Interviewer: The target is a pentapeptide repeat-containing protein from Cyanophyceae: MKIDVQELLRQYAAGTRNFHRANLIGVDLRGVDLRAADLSGANLIGANLSTANLTDANLSRADLSRADLKRAHLNQTNLREANLNGADLSRANLARANLSAANLSRANLNEANLTGAQMPDGKFYQIPE

The starting binder is an antibody Fv, numbered sequentially along each chain: VH: EVQLQESGPSLVKPSQTLSLTCSVTGDSNTNRSLNWIRKFPGNKLEYMGYIDGSGSTDYNPSLESRISITRDTSKNQYYLQLNSVTTEDTATYFCARSYHLAYFAYWGQGTTLTVSS VL: QAVVTQESALTTSPGETVTLTCRSSTGAVADNFELNWVQEKPDHLFTGLIGGTSNRVPGVPARFSGSLIGDKAALTITGAQTEDEAIYFCALYVSDDEVFGGGTKLTVL

The two are predicted to dock like this:
């Protein structure tokens, strides 16, 4: 069942952090504060998360395929095994994010900050020469 | 050496659409973003938006309803369109090419646009 | 509304070290990777200096360095030269927008 965004944000403001496996397909979460939220296994296919603050969030095994994550704050975010196929991560802050085993096929990482990020192969990101 | 050149009209009437071109030479890397910035008569800079090598765009929220940034990669040219201009859009317009996290690494010379009835 | 604040003017002398600062009204600048420093010389001659906290654009002299100092971003010119007389702008991502500061006029006497 798809979750009402206003209700999700109300619960978050009240201190709820567990949104494990939430159905958020296609939702508009532009600019929202979801720091430290547990969104592991959530369905975020095609969601608009541009400029959202997901610092320290758990998005492990989330389906973020084709999500808009432009300029999202994903600093220290757990994205282990996340599906980011076709996602737009341009200018996103992925500093120290964990992308181990994530699917980045067709993802746009132009000008993203990957300082200290763990990449899908498990190795730490190195700035291209 | 990367070189950028803005071109377009110097005078536009209120309610019309501004159209500007940025021509890029000396850089065949079409994957880097192209940014538009304007400088108002009070010396205030305003970021307008970008287009990247994938065609992805993002715009200043204050302009989002009126702005369009497009490109022609075969000509290495980038286009700014700003609809429904007012006298408050009078400014010098610049394009800037990114280099990694430096969004405004290389700049054009700017083109001054006056909006006047 | 979010504002990016810089010193309006600073004066230094050739050979001296000068530090320009850039602060956000919404909090500390820590980990603001969209931080950019640009230099403007007369006749709208803009040159990018720094992207991210400290990454110099190729060709920018090593005397220019970026850092974080306290809750602010900083641009330091170590051994200022007369040609460094210019206006220096920072830009930060604040709220939902990339916002330029008002610029610092650096005079080198």
């Amino acid at each position: 069942m798809k979750i009402d965004v206003q209700e999700l944000l109300r619960q978050y403001a009240a201190g709820t952090r567990n949104f494990h496996r939430a159905n958020l397909i296609g939702v508009d979460l532009r600019g929202v504060d979801l720091r430290a939220a547990d969104l592991s296994g959530a369905n975020l296919i095609g969601a608009n998360l541009s400029t959202a603050n997901l610092t320290d969030a758990n998005l492990s095994r989330a389906d973020l395929s084709r999500a808009d994550l432009k300029r999202a704050h994903l600093n220290q975010t757990n994205l282990r095994e996340a599906n980011l196929n076709g996602a737009d991560l341009s200018r996103a802050n992925l500093a120290r994010a964990n992308l181990s085993a994530a699917n980045l096929s067709r993802a746009n990482l132009n000008e993203a900050n990957l300082t200290g990020a763990q990449m899908p192969d498990g190795k730490f990101y190195q700035i291209p020469e | 050496e990367v070189q950028l050149q803005e071109s377009g009209p110097s005078l536009v009437k209120p309610s019309q659409t501004l159209s500007l071109t940025c021509s890029v030479t000396g850089d065949s890397n079409t994957n880097r973003s192209l940014n538009w910035i304007r400088k108002f008569p009070g010396n205030k800079l305003e970021y307008m938006g970008y287009i990247d090598g994938s065609g992805s765009t993002d715009y200043n929220p204050s302009l989002e309803s009126r702005i369009s940034i497009t490109r022609d990669t075969s000509k290495n040219q980038y286009y700014l369109q700003l609809n429904s201009v007012t006298t408050e859009d009078t400014a010098t317009y610049f394009c800037a090419r990114s280099y990694h996290l430096a969004y405004f690494a290389y700049w054009g010379q700017g083109t001054t646009l006056t909006v006047s009835s | 509304q979010a504002v990016v604040t810089q010193e309006s003017a600073l004066t230094t002398s050739p050979g001296e070290t000068v530090t320009l600062t850039c602060r956000s009204s919404t909090g500390a600048v820590a980990d603001n990777f969209e931080l950019n420093w640009v230099q403007e010389k007369p006749d709208h001659l803009f040159t990018g200096l720094i992207g991210g906290t400290s990454n110099r654009v190729p060709g920018v002299p090593a005397r220019f360095s970026g850092s974080l100092i306290g809750d602010k971003a900083a641009l330091t010119i170590t051994g200022a030269q007369t040609e460094d007389e210019a206006i220096y702008f920072c830009a930060l991502y604040v709220s939902d927008d990339e916002v330029f500061g008002g610029g610092t006029k650096l005079t080198v006497l």

Where do they meet?

Designer: On the target's loops. Heavy-chain Ser33, Asn35, Tyr47 and Tyr50 surround target Arg91, with Ser33 also reaching target Glu111. Heavy-chain Asp58 pairs with target Arg71, while light-chain Tyr93 rests against target Arg71 and His73. All structures and binding effects here are computed, not measured.

Interviewer: Is the mutant with heavy-chain Tyr50Ile, Tyr59Val and Leu101Tyr plus light-chain Tyr93Asp predicted to bind better?

Designer: No, predicted far worse. Heavy-chain Tyr50 normally hydrogen-bonds to target Ser90, which isoleucine cannot do. But the mutant has no reliable docking, and blame cannot be divided among its substitutions.

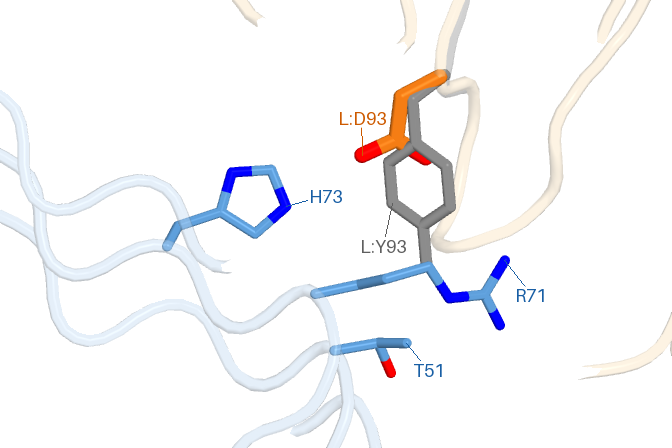
Light-chain Tyr93Asp, overlaid on the earlier pose, with the old side chain gray, the new orange, and target Thr51, Arg71 and His73 blue. Dashes in these pictures mark polar contacts in a single prediction; the description keeps to bonds found in a majority of the models.

Interviewer: How would you class heavy-chain Asp52Leu, Ser56Arg and Ser98Gly: stronger, weaker or unchanged?

Designer: Much weaker in prediction, with no dependable placement. The original side chains hydrogen-bond to the target: Asp52 to Asn108 and Asn110, Ser56 to Asp88, and Ser98 to Glu111. Replacing them probably dismantles a closely fitted polar network.

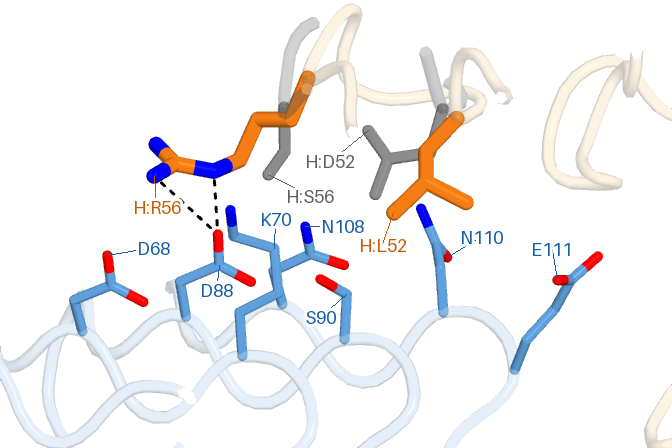
Heavy-chain Ser56Arg and Asp52Leu, with target Asp88, Asn108 and Asn110.

Interviewer: Would heavy-chain Leu101Glu make a stronger or weaker binder?

Designer: A far weaker one, as modelled. The leucine only grazes target Glu111, Ala112 and Asn113. Glutamate may be repelled by Glu111, though no trustworthy pose emerges to confirm that.

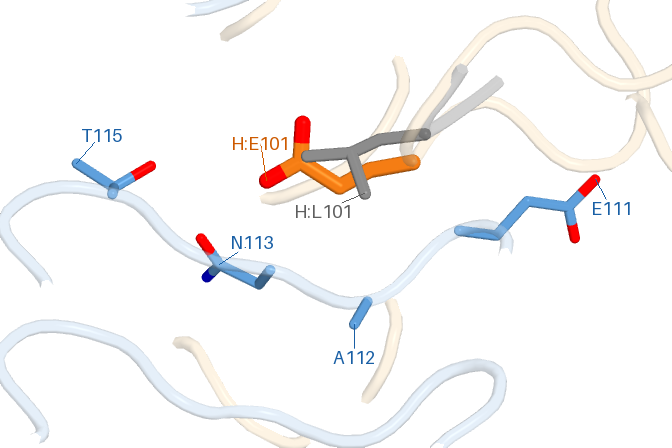
Heavy-chain Leu101Glu, with target Glu111, Ala112 and Asn113.

Interviewer: What do heavy-chain Ser33Glu, Thr57Glu and Tyr103Glu do to the complex?

Designer: They are predicted to weaken it greatly, leaving its geometry uncertain. Heavy-chain Ser33 hydrogen-bonds to target Arg91 and Glu111, and heavy-chain Tyr103 lies against both. Acids might suit the arginine, but would also crowd its negative neighbour.

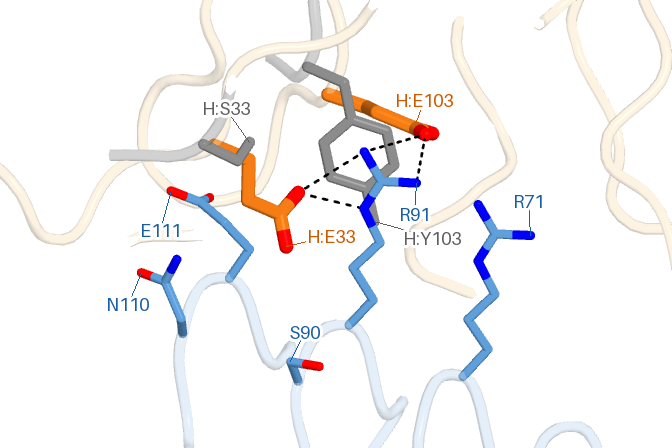
Heavy-chain Ser33Glu and Tyr103Glu, with target Arg91 and Glu111.

Interviewer: Is light-chain Tyr93Glu expected to bind better?

Designer: Yes, predicted better, and it becomes the incumbent, the design to beat. Glutamate gives up the ring's contact with target Arg71 but stays against His73 and hydrogen-bonds to it, plausibly explaining the gain. Target Arg91 also trades a bond with heavy-chain Ser33 for one with heavy-chain Ser98.

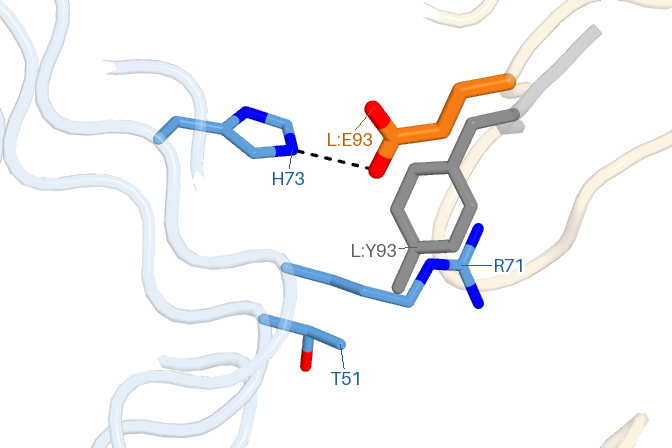
Light-chain Tyr93Glu, with target Thr51, Arg71 and His73.

Interviewer: Stronger, weaker or unchanged: heavy-chain Ser54Asn and Phe104Leu with light-chain Phe33Tyr and Glu93Phe?

Designer: Predicted weaker than the incumbent. Light-chain Phe93 loses the hydrogen bond to target His73, while light-chain Tyr33 shifts from target Arg91, Ala92 and Asn113 toward Ala95 and Arg96. Either could be costly. Heavy-chain Asn54 preserves the bond to target Asn108.

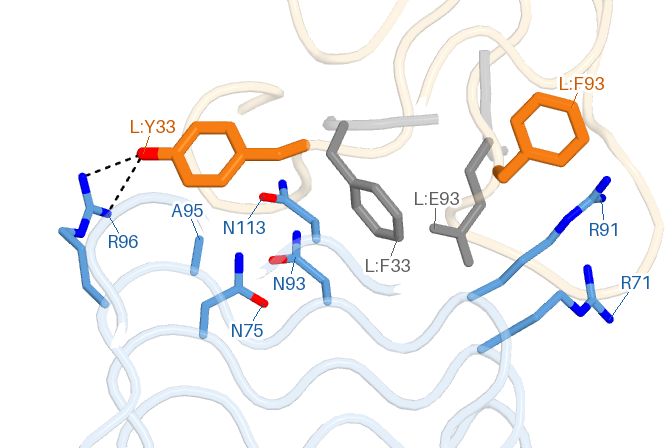
Light-chain Phe33Tyr and Glu93Phe, with target Arg71, Arg91, Asn93 and Arg96.

Interviewer: With heavy-chain Ala102Pro, would you expect stronger or weaker binding?

Designer: Weaker, by prediction. Neither residue holds a steady target contact, but target Arg91 loses its bond to heavy-chain Ser98 and its packing with light-chain Phe33. Proline may act indirectly by constraining the loop.

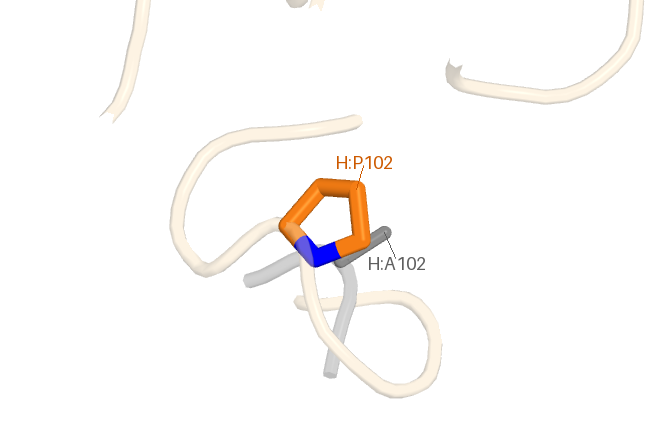
Heavy-chain Ala102Pro, with no target residue close enough to draw.

Interviewer: How do heavy-chain Tyr50Phe, Asp52Phe, Ser56Glu and Tyr103Val affect the complex?

Designer: Computed binding falls sharply, and no convincing pose remains. The phenylalanines cannot keep the hydrogen bonds to target Ser90, Asn108 and Asn110, glutamate would face target Asp88, and valine removes a ring from target Arg91. Any of these could contribute.

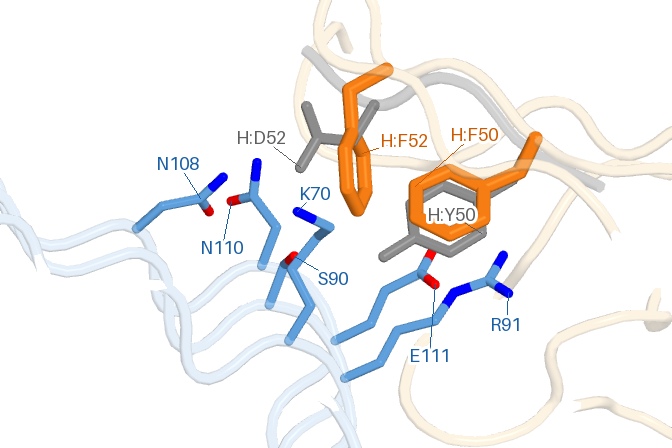
Heavy-chain Asp52Phe and Tyr50Phe, with target Ser90, Arg91, Asn108 and Asn110.

Interviewer: Do heavy-chain Gly53Ala and Ala102Pro with light-chain Asp96Ser give a better binder?

Designer: Yes, predicted better, and all three carry forward. Serine keeps aspartate's contacts and adds a hydrogen bond to target Thr51, while light-chain Glu34 now meets target Arg71. Heavy-chain Ala53 just brushes target Asn110, as glycine does. Since proline alone hurts, its companions presumably offset or alter its effect.

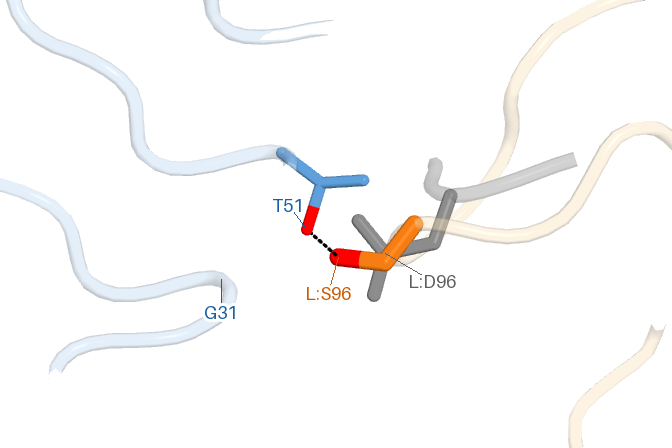
Light-chain Asp96Ser, with target Gly31 and Thr51.

Interviewer: Where do heavy-chain Asn31Ser and Phe104Leu with light-chain Val57Ile and Glu98Tyr fall: stronger, weaker or unchanged?

Designer: Stronger, as computed, making this mutant the incumbent. None of the new residues does more than skim the target, so the benefit may be indirect. Target Arg91 regains its bond to heavy-chain Ser33 and rests on heavy-chain Pro102 instead of Tyr103. Heavy-chain Leu101 settles against target Glu111.

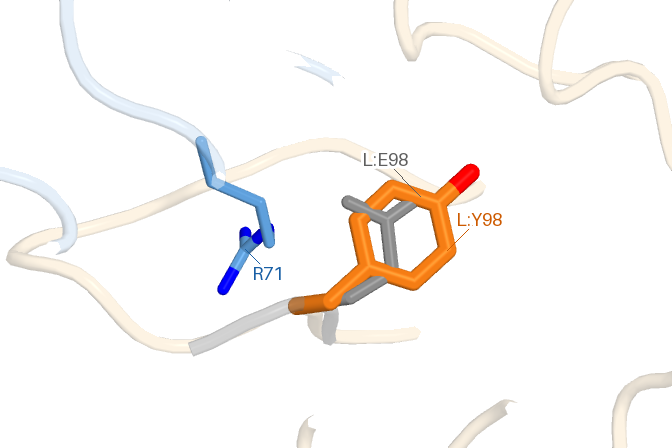
Light-chain Glu98Tyr, with target Arg71.

Interviewer: Would you call heavy-chain Gly55Glu stronger or weaker?

Designer: Neither; predicted binding is comparable, so the incumbent stays. Neither residue engages the target steadily. Nearby hydrogen bonding shifts from target Asn108 toward Asn110, apparently an even trade.

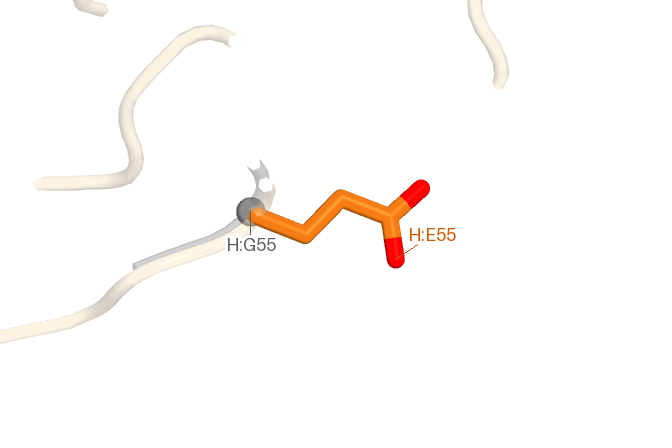
Heavy-chain Gly55Glu, with no target residue within drawing range.

Interviewer: What does heavy-chain Pro102Leu do to binding strength?

Designer: Nothing notable in the prediction, so proline stays. Leucine lets go of target Arg91, but heavy-chain Tyr103 returns to it, which may compensate.

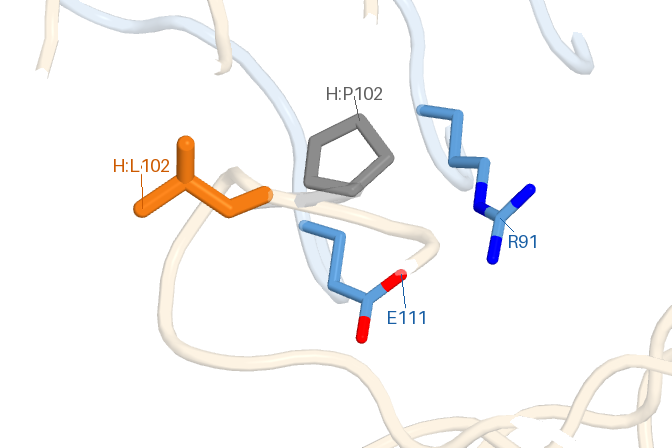
Heavy-chain Pro102Leu, with target Arg91 and Glu111.

Interviewer: Is heavy-chain Ser54Lys with light-chain Glu93Phe and Ser96Asp an improvement?

Designer: No, predicted worse. In the incumbent, light-chain Glu93 now forms a salt bridge with target Arg71 besides bonding to His73, and light-chain Ser96 hydrogen-bonds to target Thr51. Their replacements only pack, suggesting that polar pairing matters here. The lysine also swaps a bond to target Asn108 for one to the backbone of target Ala107.

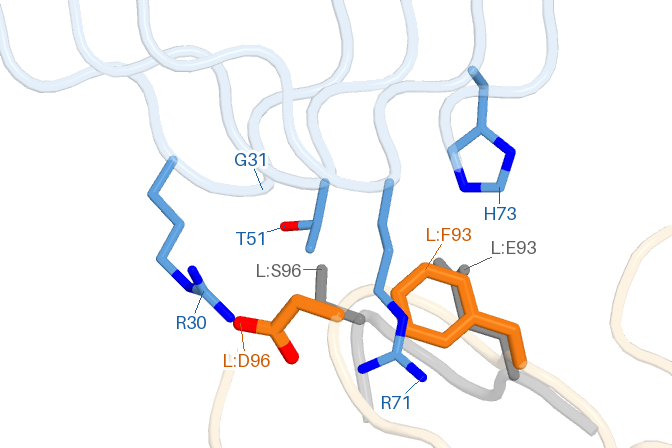
Light-chain Glu93Phe and Ser96Asp, with target Thr51, Arg71 and His73.

Interviewer: Does heavy-chain Thr57Tyr count as stronger, weaker or unchanged?

Designer: Essentially unchanged, as modelled, and the incumbent stands. Both side chains merely brush target Lys70. Heavy-chain Asp58 gains a salt bridge to target Arg30, among other shifts, without evident net benefit.

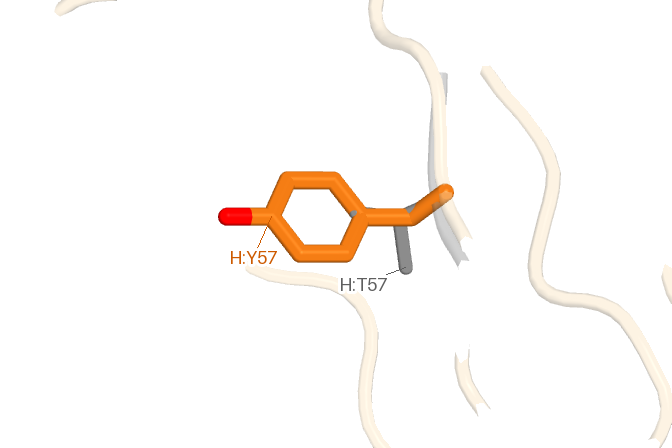
Heavy-chain Thr57Tyr, with no target residue near enough to show.

Interviewer: Would heavy-chain Ser33Tyr, Thr57Glu and Leu101Gln with light-chain Glu93Thr bind more strongly or more weakly?

Designer: Far more weakly, by prediction, with no credible docking. Tyrosine may be too bulky where serine bonds to target Arg91 and Glu111, glutamine may disturb the packing against Glu111, and threonine cannot keep the salt bridge to target Arg71.

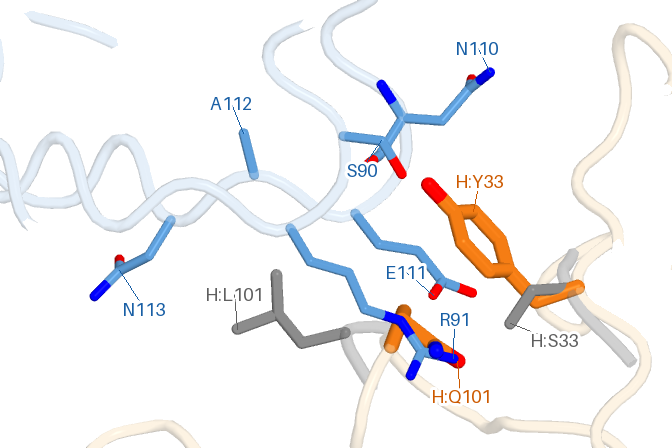
Heavy-chain Ser33Tyr and Leu101Gln, overlaid on the earlier pose, with target Arg91, Glu111 and Asn113.

Interviewer: Which design comes out best overall?

Designer: The incumbent, predicted to bind far better than the start, with a confidently modelled interface. It carries heavy-chain Asn31Ser, Gly53Ala, Ala102Pro and Phe104Leu, and light-chain Val57Ile, Tyr93Glu, Asp96Ser and Glu98Tyr: VH: EVQLQESGPSLVKPSQTLSLTCSVTGDSNTSRSLNWIRKFPGNKLEYMGYIDASGSTDYNPSLESRISITRDTSKNQYYLQLNSVTTEDTATYFCARSYHLPYLAYWGQGTTLTVSS VL: QAVVTQESALTTSPGETVTLTCRSSTGAVADNFELNWVQEKPDHLFTGLIGGTSNRIPGVPARFSGSLIGDKAALTITGAQTEDEAIYFCALEVSSDYVFGGGTKLTVL

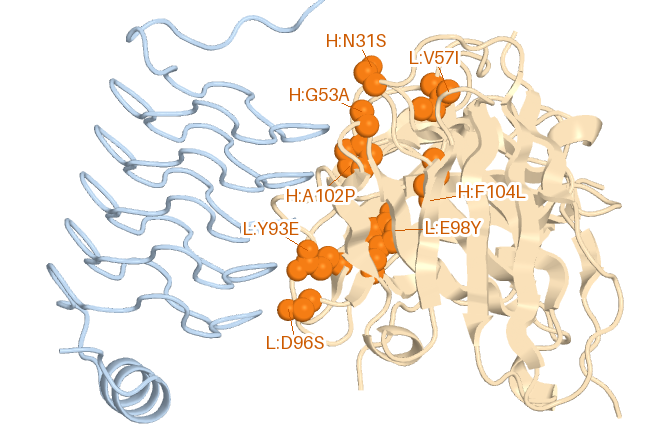
The final complex, target pale blue and binder pale orange, with side chains that differ from the start as orange spheres.

Interviewer: So what does this target want from a binder?

Designer: The predictions favor glutamate at light-chain 93, facing target Arg71 and His73, the only gain isolated by a single substitution. Serine at light-chain 96 appears to suit target Thr51. Heavy-chain Ser33, Asn35, Tyr47, Tyr50 and Ser98 supply polar partners around target Arg91 and Glu111, backed by nonpolar heavy-chain Leu101. Short, polar heavy-chain Asp52, Ser54 and Ser56 match target Asp88, Ser90 and Asn108.

The predictions argue against glutamate at heavy-chain 101 and, less certainly because those substitutions come in groups, against phenylalanine at light-chain 93 or bulky replacements for the small hydrogen-bonding residues.